# A helical minibinder against a Pseudoalteromonas DUF4180 protein

The starting design is a 93-residue minibinder that lays its second helix across the C-terminal region of a DUF4180 domain-containing protein from Pseudoalteromonas. All structures and binding changes described here are computational predictions, not experimental observations.

Target sequence: MHQSFPLIICAQQELDYLKDESDLESFLFNLDENQKNQVILIAKNGQHFDLNNNQLAPLSDTDLAKRVTQHLTQEGICCLSKVTRLTTQQAFSLLES

Starting design: NLPPDSPEVREAAAEAERALEELAELLAELEGDPDEDEILQLKVNQMVVIRRAQKRIASLGYPAALRDRVARLREREAEFDERYEELKRRMAQ

The predicted pose of the binder on its target:
């Protein structure tokens, strides 16, 4: 993999923050090959790519916000659903805090 | 519960006080007639500030000594969100 950590990973409608390779391996552990083919990785520069390092079309700011706020809501922080758009930089800021 | 005079509790209390000051500054910027993108960035900044302070307090098990700070953080969040939603309504017109 040519991109450096940290990364955001999306699979299906789920999102996670990957600090290092160990986090990536843990996320992928239970995915089958078809699910792995649908993984989207997002670098801090906004590049979206798959597990084979092929460039992908970026998620919309709306889709990114939906996934990030859903992830953060699981941590019990209220009122996150009031954000409807996020840039990549804003998403990393929230997930890193 | 950690004792109220422990270094961990005192440090978390100081961090919460700085967060409360920062939230007041963000509310003031929100009241300064920002455009739609500025409103969104201010909301993101507000969430980062609150999340950082609440995670620190949560890491200590929500000591009773910090209960007042948690309540004040929630009050500042509500004040900000009321203004934030008002501005969003105006821009939708």
């Amino acid at each position: 993999m040519h991109q450096s950590f940290p990364l955001i990973i999306c699979a299906q409608q789920e999102l996670d923050y990957l600090k290092d390779e160990s986090d990536l391996e843990s996320f992928l552990f239970n995915l089958d090959e078809n699910q792995k083919n649908q993984v989207i990785l997002i670098a801090k520069n906004g590049q979206h790519f798959d597990l084979n390092n092929n460039q992908l079309a970026p998620l919309s700011d709306t889709d990114l916000a939906k996934r990030v706020t859903q992830h953060l809501t699981q941590e019990g922080i209220c009122c996150l659903s009031k954000v409807t758009r996020l840039t990549t930089q804003q998403a990393f800021s929230l997930l890193e805090s | 519960n950690l004792p109220p005079d422990s270094p961990e509790v005192r440090e978390a209390a100081a961090e919460a006080e700085r967060a409360l000051e920062e939230l007041a500054e963000l509310l003031a910027e929100l009241e300064g007639d920002p455009d739609e993108d500025e409103i969104l960035q201010l909301k993101v900044n507000q969430m980062v500030v609150i999340r950082r302070a609440q995670k620190r307090i949560a890491s200590l098990g929500y000591p009773a000594a910090l209960r007042d700070r948690v309540a004040r953080l929630r009050e500042r969040e509500a004040e900000f969100d009321e203004r934030y939603e008002e501005l969003k309504r105006r821009m939708a017109q």

At one end of helix 2, binder D37 forms a salt bridge with target R85, L40 leans on the same arginine, and Q41 hydrogen-bonds to target Q90. In the middle, binder K43, V44, M47 and V48 cover a largely nonpolar patch around target L80, V83 and L94. Farther along, binder R51 pairs with target E75 and hydrogen-bonds to L94 and S97, while K55 reaches the S97 backbone. From helix 3, binder E77 touches target C79, and Y84, E85 and K88 surround target K82.

All mutations are in the binder. Each mutant is built from and compared with the reference, the best design so far.

1. The mutant V48A, I50L, R83V is predicted to be neutral. Alanine only grazes the target surface that V48 covered at S93, L94 and S97, and positions 50 and 83 have no lasting target contact before or after. Binder R51 gains a hydrogen bond to the target L95 backbone, while K43 and Y84 lose contacts. These changes may offset one another, and the starting design remains the reference.

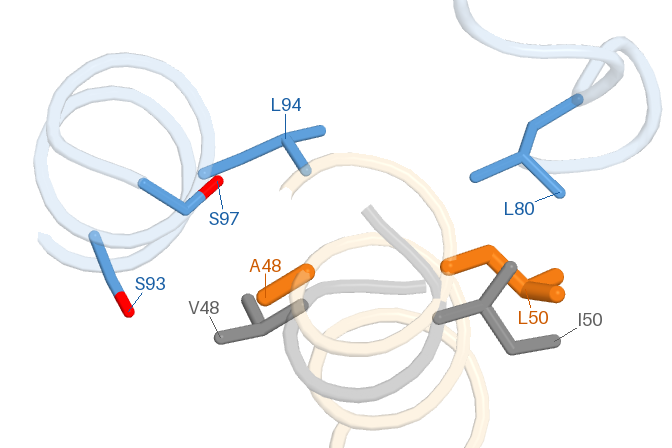
V48A and I50L near target L80, S93, L94 and S97, with old side chains gray, new ones orange and target residues blue, as in all close-ups. Only one of the repeated predictions is pictured each time, with dashes for its possible hydrogen bonds; the description keeps to bonds found in a majority of the models.

2. M47L, V48A, R51L scores below the reference. L51 packs against target L72, I77, L94 and S97, but cannot supply arginine's salt bridge to E75 or its hydrogen bonds. L47 keeps target L94 and trades L80 and V83 for C79, while helix 3 loses its hydrogen bonds to target K82. Since V48A also appears in neutral mutant 1, the other mutations are the likelier causes.

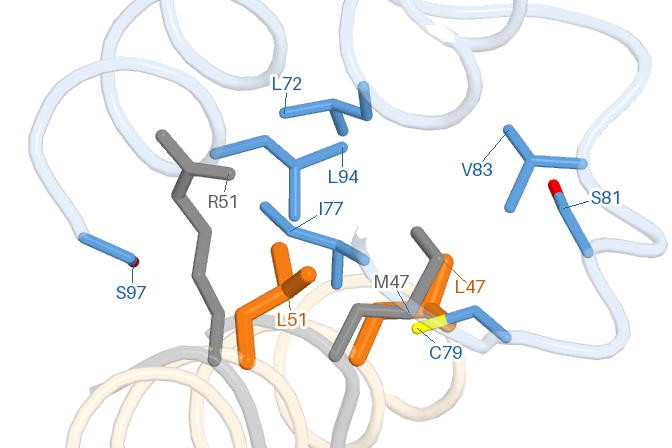
R51L and M47L among target L72, I77, C79, V83, L94 and S97.

3. With L40Y, M47W, K55G, predicted affinity decreases sharply. No reliable complex emerges, so the new contacts are unknown. Aromatic rings may crowd the places where L40 met target R85 and M47 met the nonpolar patch. Glycine also removes the lysine that reached target S97 and tends to weaken a helix.

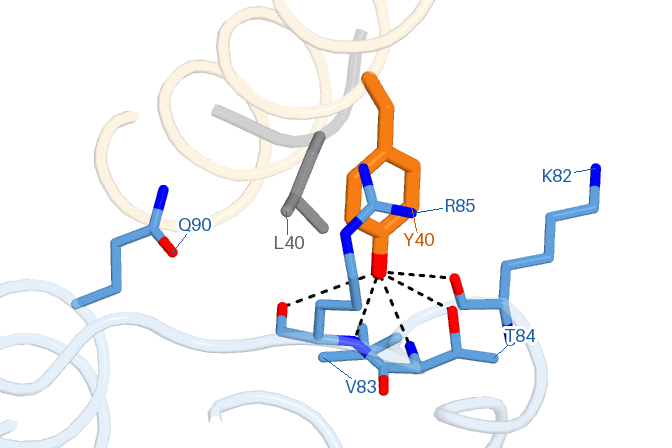
L40Y beside target V83, T84, R85 and Q90.

4. L40Q, R51T, K55H is predicted to be severely damaging, and the binder has no dependable placement. Threonine and histidine are shorter than the basic side chains that reached target E75 and S97, and glutamine makes the contact with target R85 more polar. Both ends of the binding helix may therefore lose their hold.

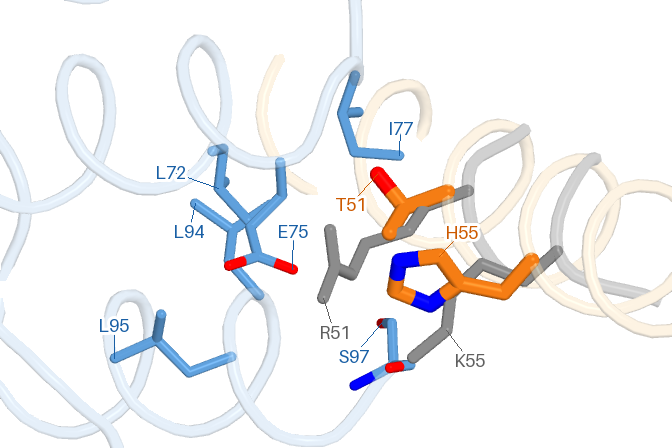
R51T and K55H near target E75, I77, L94 and S97.

5. The combination E36I, M47L, E77K greatly underperforms in silico, leaving the binding mode uncertain. Binder E36 lay at the edge of target R85, M47 on the nonpolar patch and E77 against target C79. Removing acids and adding a lysine may suit a surface bearing target K82 and R85 poorly, though the altered packing at 47 could also matter.

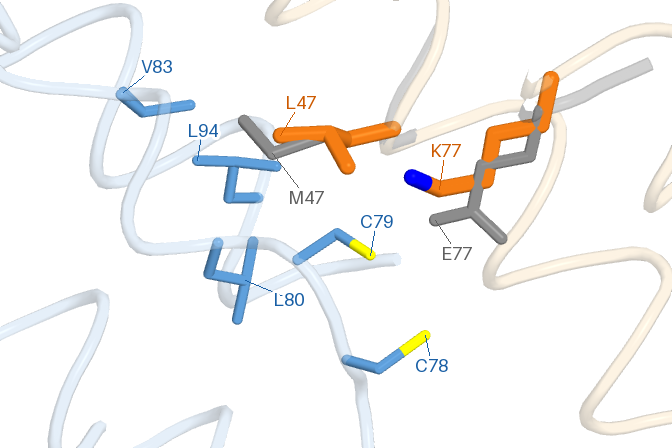
M47L and E77K near target C79, L80, V83 and L94.

6. E77L, D81Y scores far below the reference and yields no trustworthy bound structure. These helix 3 acids had modest contacts: E77 rested on target C79, and D81 brushed target K82. Their charge may help near that lysine, or the leucine and tyrosine may fit badly along the loop.

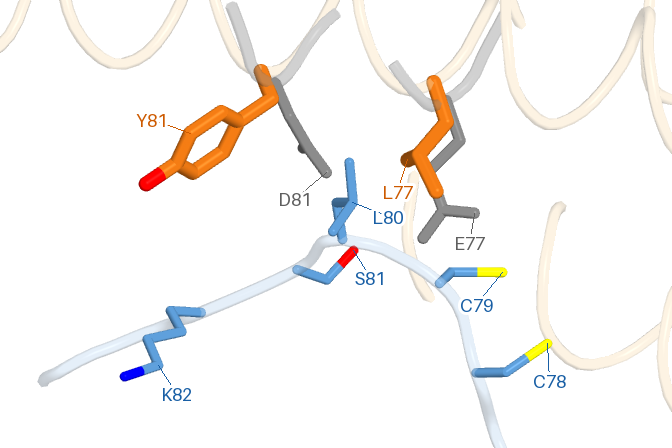
E77L and D81Y along the target loop from C78 to K82.

7. For E36K, K55P, the predicted effect is strongly deleterious, and the model cannot settle on a complex. Lysine at 36 puts a positive charge near target R85. Proline gives up the hydrogen bond from K55 to target S97 and, lacking a backbone NH, probably distorts helix 2.

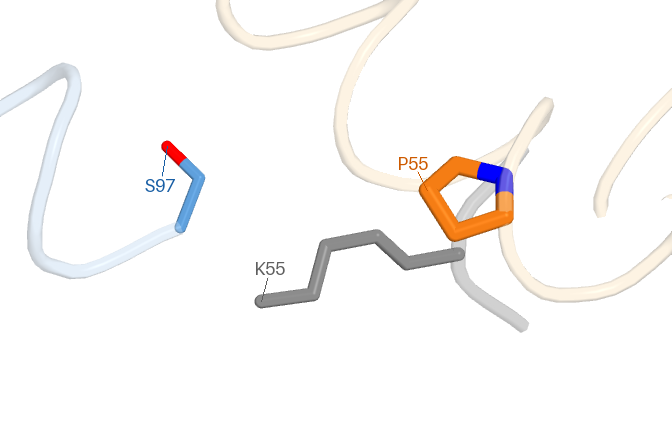
K55P beside target S97.

8. Predicted affinity decreases steeply with E36Y, R51I, E77D. No credible docking remains to inspect. Isoleucine cannot reproduce the polar network of R51 with target E75, L94 and S97, which is a plausible cause. The mutant also removes an acid near target R85 and shortens the one against target C79.

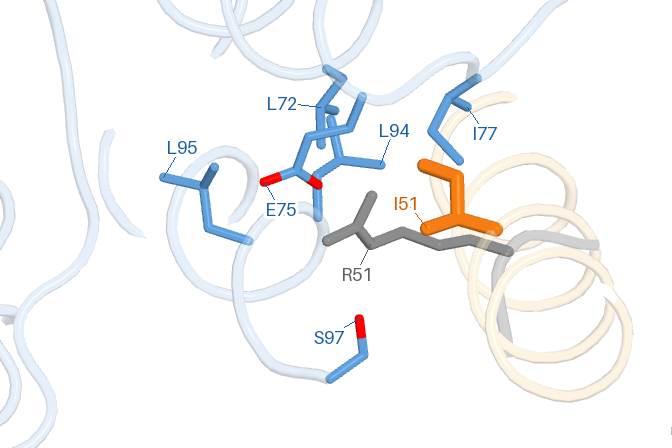
R51I among target L72, E75, L94 and S97.

9. D37A, K43R, R51K underperforms in silico by a wide margin, with no well-defined pose. Alanine removes the salt bridge to target R85, and arginine enlarges the group lying on target V83. Lysine retains the charge at 51 but lacks the broad guanidinium group that can engage several partners at once. Charge alone may be insufficient there, although this mutant does not isolate the question.

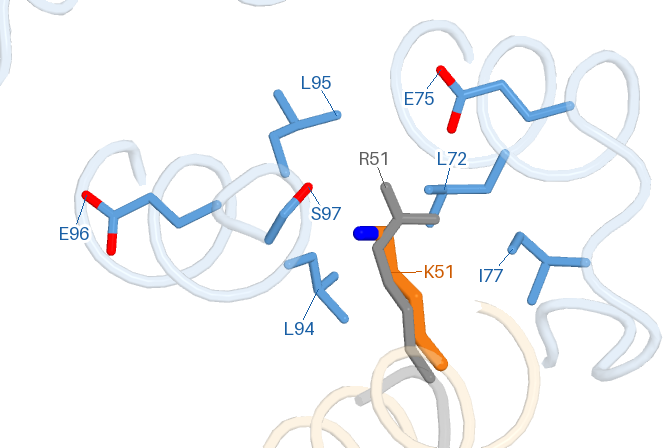
R51K near target E75, L94, E96 and S97.

10. R18A, L27K, I50L is predicted to be beneficial and becomes the reference. None of these positions holds a persistent target contact before or after, and M47 even loses its packing on target L80, so the contacts do not explain the gain. An effect on the binder's own fold is possible, since 18 and 27 lie in helix 1 and leucine favors helices more than isoleucine does.

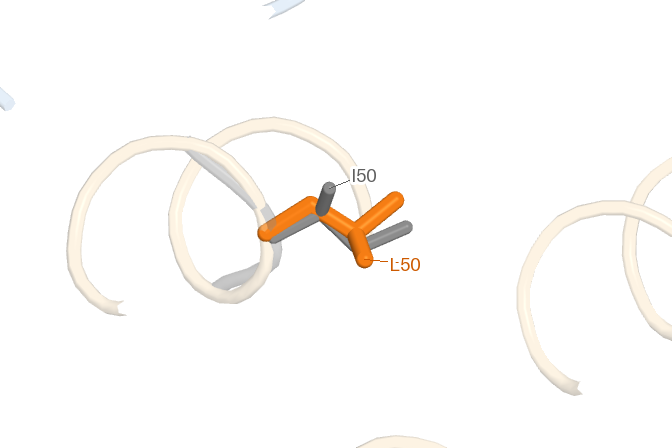
I50L, with no target residue close enough to be drawn.

11. L40Q, V44I, Q54S is predicted to be highly damaging. Q40 hydrogen-bonds to the target R85 backbone but gives up leucine's packing on V83 and R85, and the salt bridge from binder D37 disappears. I44 adds target L86 to its contacts with Q90 and L94, while S54 settles against target I77. The new contacts apparently fail to repay the losses around R85.

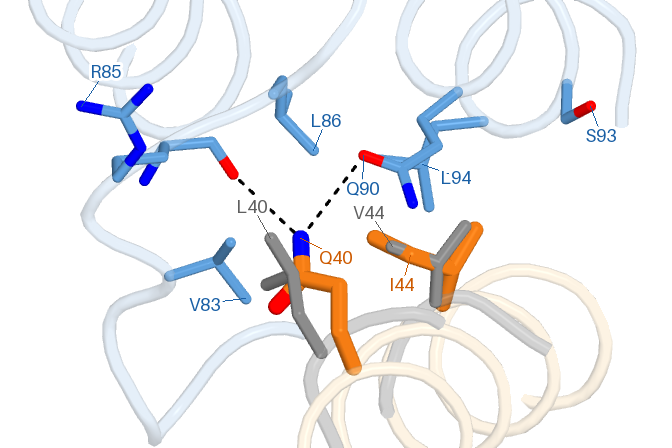
V44I and L40Q near target V83, R85, L86, Q90 and L94.

12. The pair K43F, V48T scores well below the reference, a large drop that leaves no convincing complex. Phenylalanine puts a rigid ring where a flexible lysine lay on target V83. Threonine keeps valine's shape but brings a hydroxyl toward target L94. Either could disturb the middle of the interface.

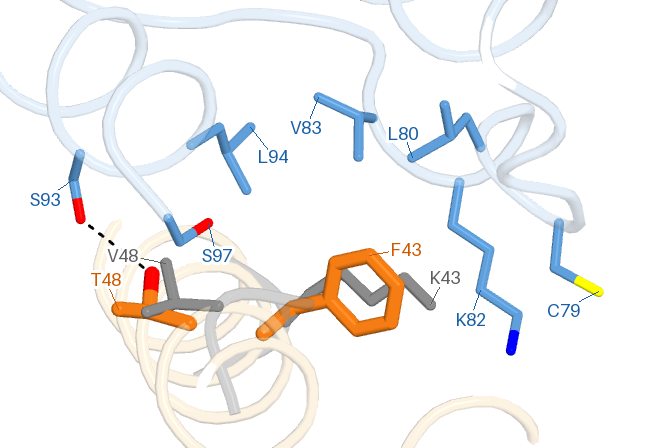
K43F and V48T near target V83, S93, L94 and S97.

13. V48A, Q54M outperforms the reference in silico and replaces it. Methionine packs on target C78, which glutamine only skimmed, and binder L50 now joins it there. A48 sits lightly over target S93, L94 and S97, and R51 gains a hydrogen bond to the target L95 backbone, as in mutant 1. Nonpolar cover for the cysteine and a small residue at 48 may both contribute.

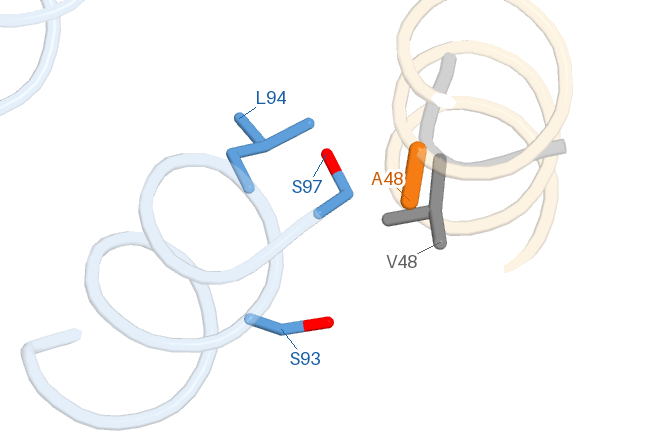
V48A facing target S93, L94 and S97.

14. E36D, Q41V, K55M is predicted to be strongly deleterious. The shorter D36 loses touch with target R85, and V41 cannot make glutamine's hydrogen bond to target Q90. M55 preserves the packing that lysine has in this reference on target I77, but not its hydrogen bond to the S97 backbone. The polar tips at 41 and 55 seem to matter.

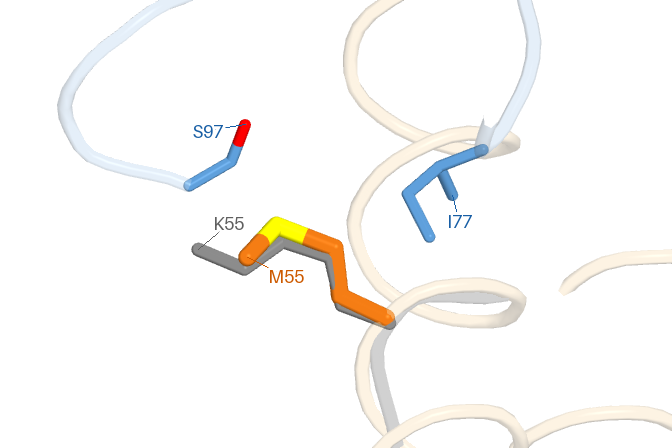
K55M between target I77 and S97.

15. With M47E, L50V, predicted affinity decreases. E47 hydrogen-bonds to target S81 and the K82 backbone, leaving the L80, V83 and L94 patch that methionine covered. The shorter V50 scarcely reaches target C78, and binder R51 loses its bond to target L95. The new polar contacts appear to be a poor exchange for nonpolar packing.

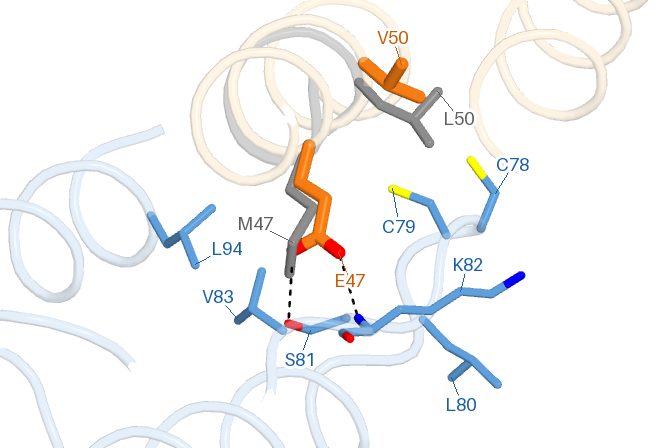
M47E and L50V near target C78, S81, K82, V83 and L94.

16. K43H, R74M, Y84M scores far below the reference. H43 stays on target V83 but loses lysine's hydrogen bond to S81, and M84 drops tyrosine's slight contact with target K82 and V83. M74 gains packing on target C78 and C79, yet binder L50 leaves C78 and K55 releases target S97. Methionine at 74 may be displacing an existing contact more than adding one.

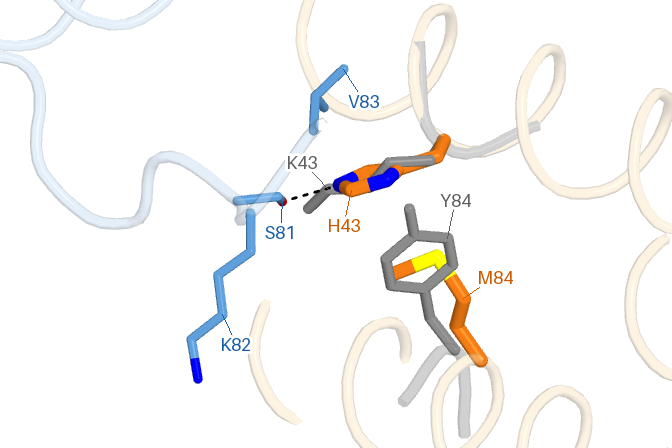
K43H and Y84M beside target S81, K82 and V83.

17. L40T, A48D, M54I underperforms in silico. The shorter T40 and I54 make only glancing contacts where leucine packed on target V83 and R85 and methionine on C78, and D48 brings a charge beside target L94. Binder K43 and M47 gain contacts, but L50 leaves C78 and R51 loses its links to target E75 and L95, suggesting a less favorable seating of the helix.

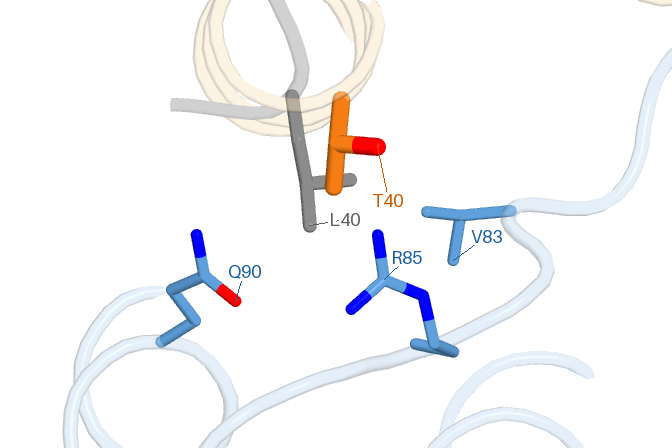
L40T near target V83, R85 and Q90.

18. L40Y, A48H is predicted to be very damaging, and the binder's position becomes unresolved. A large ring replaces the leucine on target V83 and R85, and another replaces the alanine facing target S93, L94 and S97. Crowding is a reasonable inference, and L40Y also occurs in the heavily penalized mutant 3.

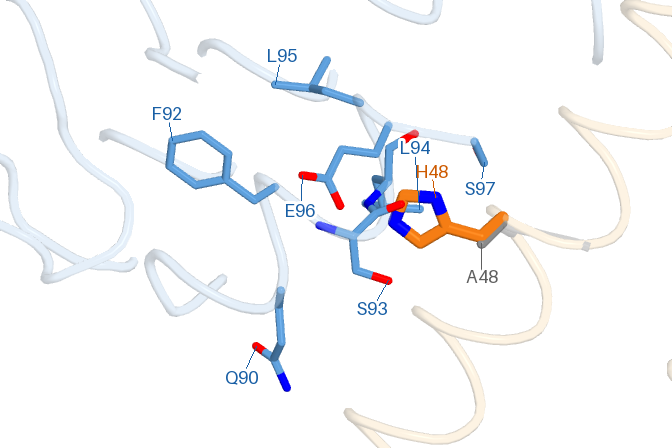
A48H, laid onto the reference pose, near target S93, L94 and S97.

19. I39A, Y62W, E82R is predicted to be advantageous and becomes the reference. Tryptophan at loop position 62 just brushes target I77, as tyrosine did, and binder positions 39 and 82 have no stable target contact in either form. The contacts offer no explanation, and no single mutation can be credited.

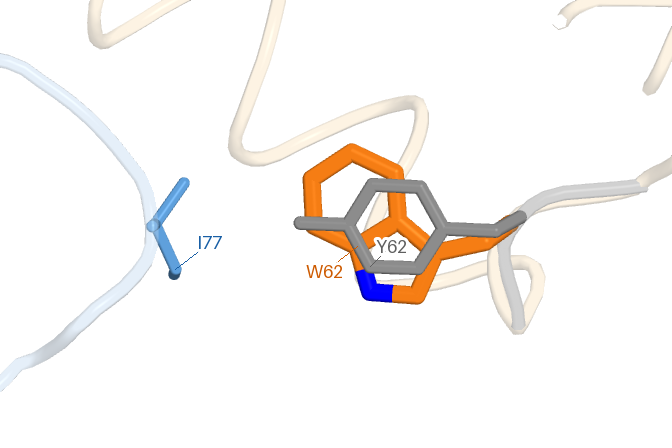
Y62W beside target I77.

Mutant 19 is the best design overall. It carries R18A, L27K, I39A, V48A, I50L, Q54M, Y62W and E82R, scores far above the starting design, and has a confidently predicted interface.

Final design: NLPPDSPEVREAAAEAEAALEELAELKAELEGDPDEDEALQLKVNQMAVLRRAMKRIASLGWPAALRDRVARLREREAEFDRRYEELKRRMAQ

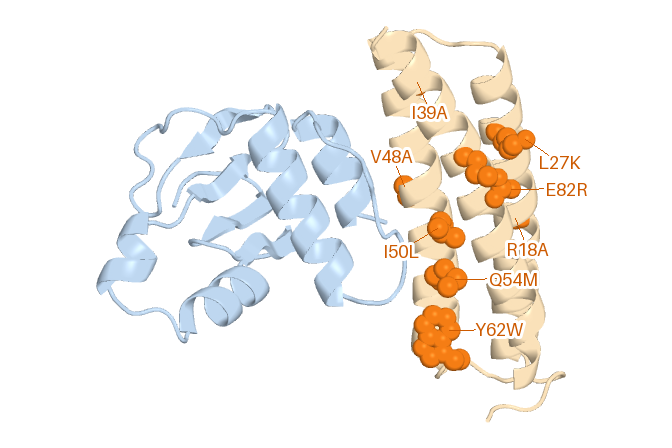
The whole final complex, with the target pale blue, the binder pale orange and side chains that differ from the start as orange spheres.

The predictions favor a helix with a nonpolar center and polar anchors at both ends. At one end, binder E36 and D37 pair with target R85, L40 packs on V83 and R85, and Q41 hydrogen-bonds to Q90. In the center, binder K43 lies on target V83, V44 and M47 cover target L94, and position 48 suits a small nonpolar residue. Binder L50 and M54 supply long aliphatic side chains for target C78. At the other end, binder R51 joins target E75 to the backbone of L94, L95 and S97, while K55 lies on target I77 and bonds to S97. Binder R52, A58 and R74 add contacts around target S97 and I77.

The predictions disfavor replacing R51 or K55, putting aromatic rings at 40, 43, 47 or 48, introducing polar groups at 40, 47 or 48, and altering the acids at 36, 37 and 77. Because mutations always come in groups, these preferences are inferences from recurring patterns. Positions away from the interface also merit attention, but the main pattern is to add nonpolar packing around target C78 while keeping the salt bridges and hydrogen bonds at both ends of the helix.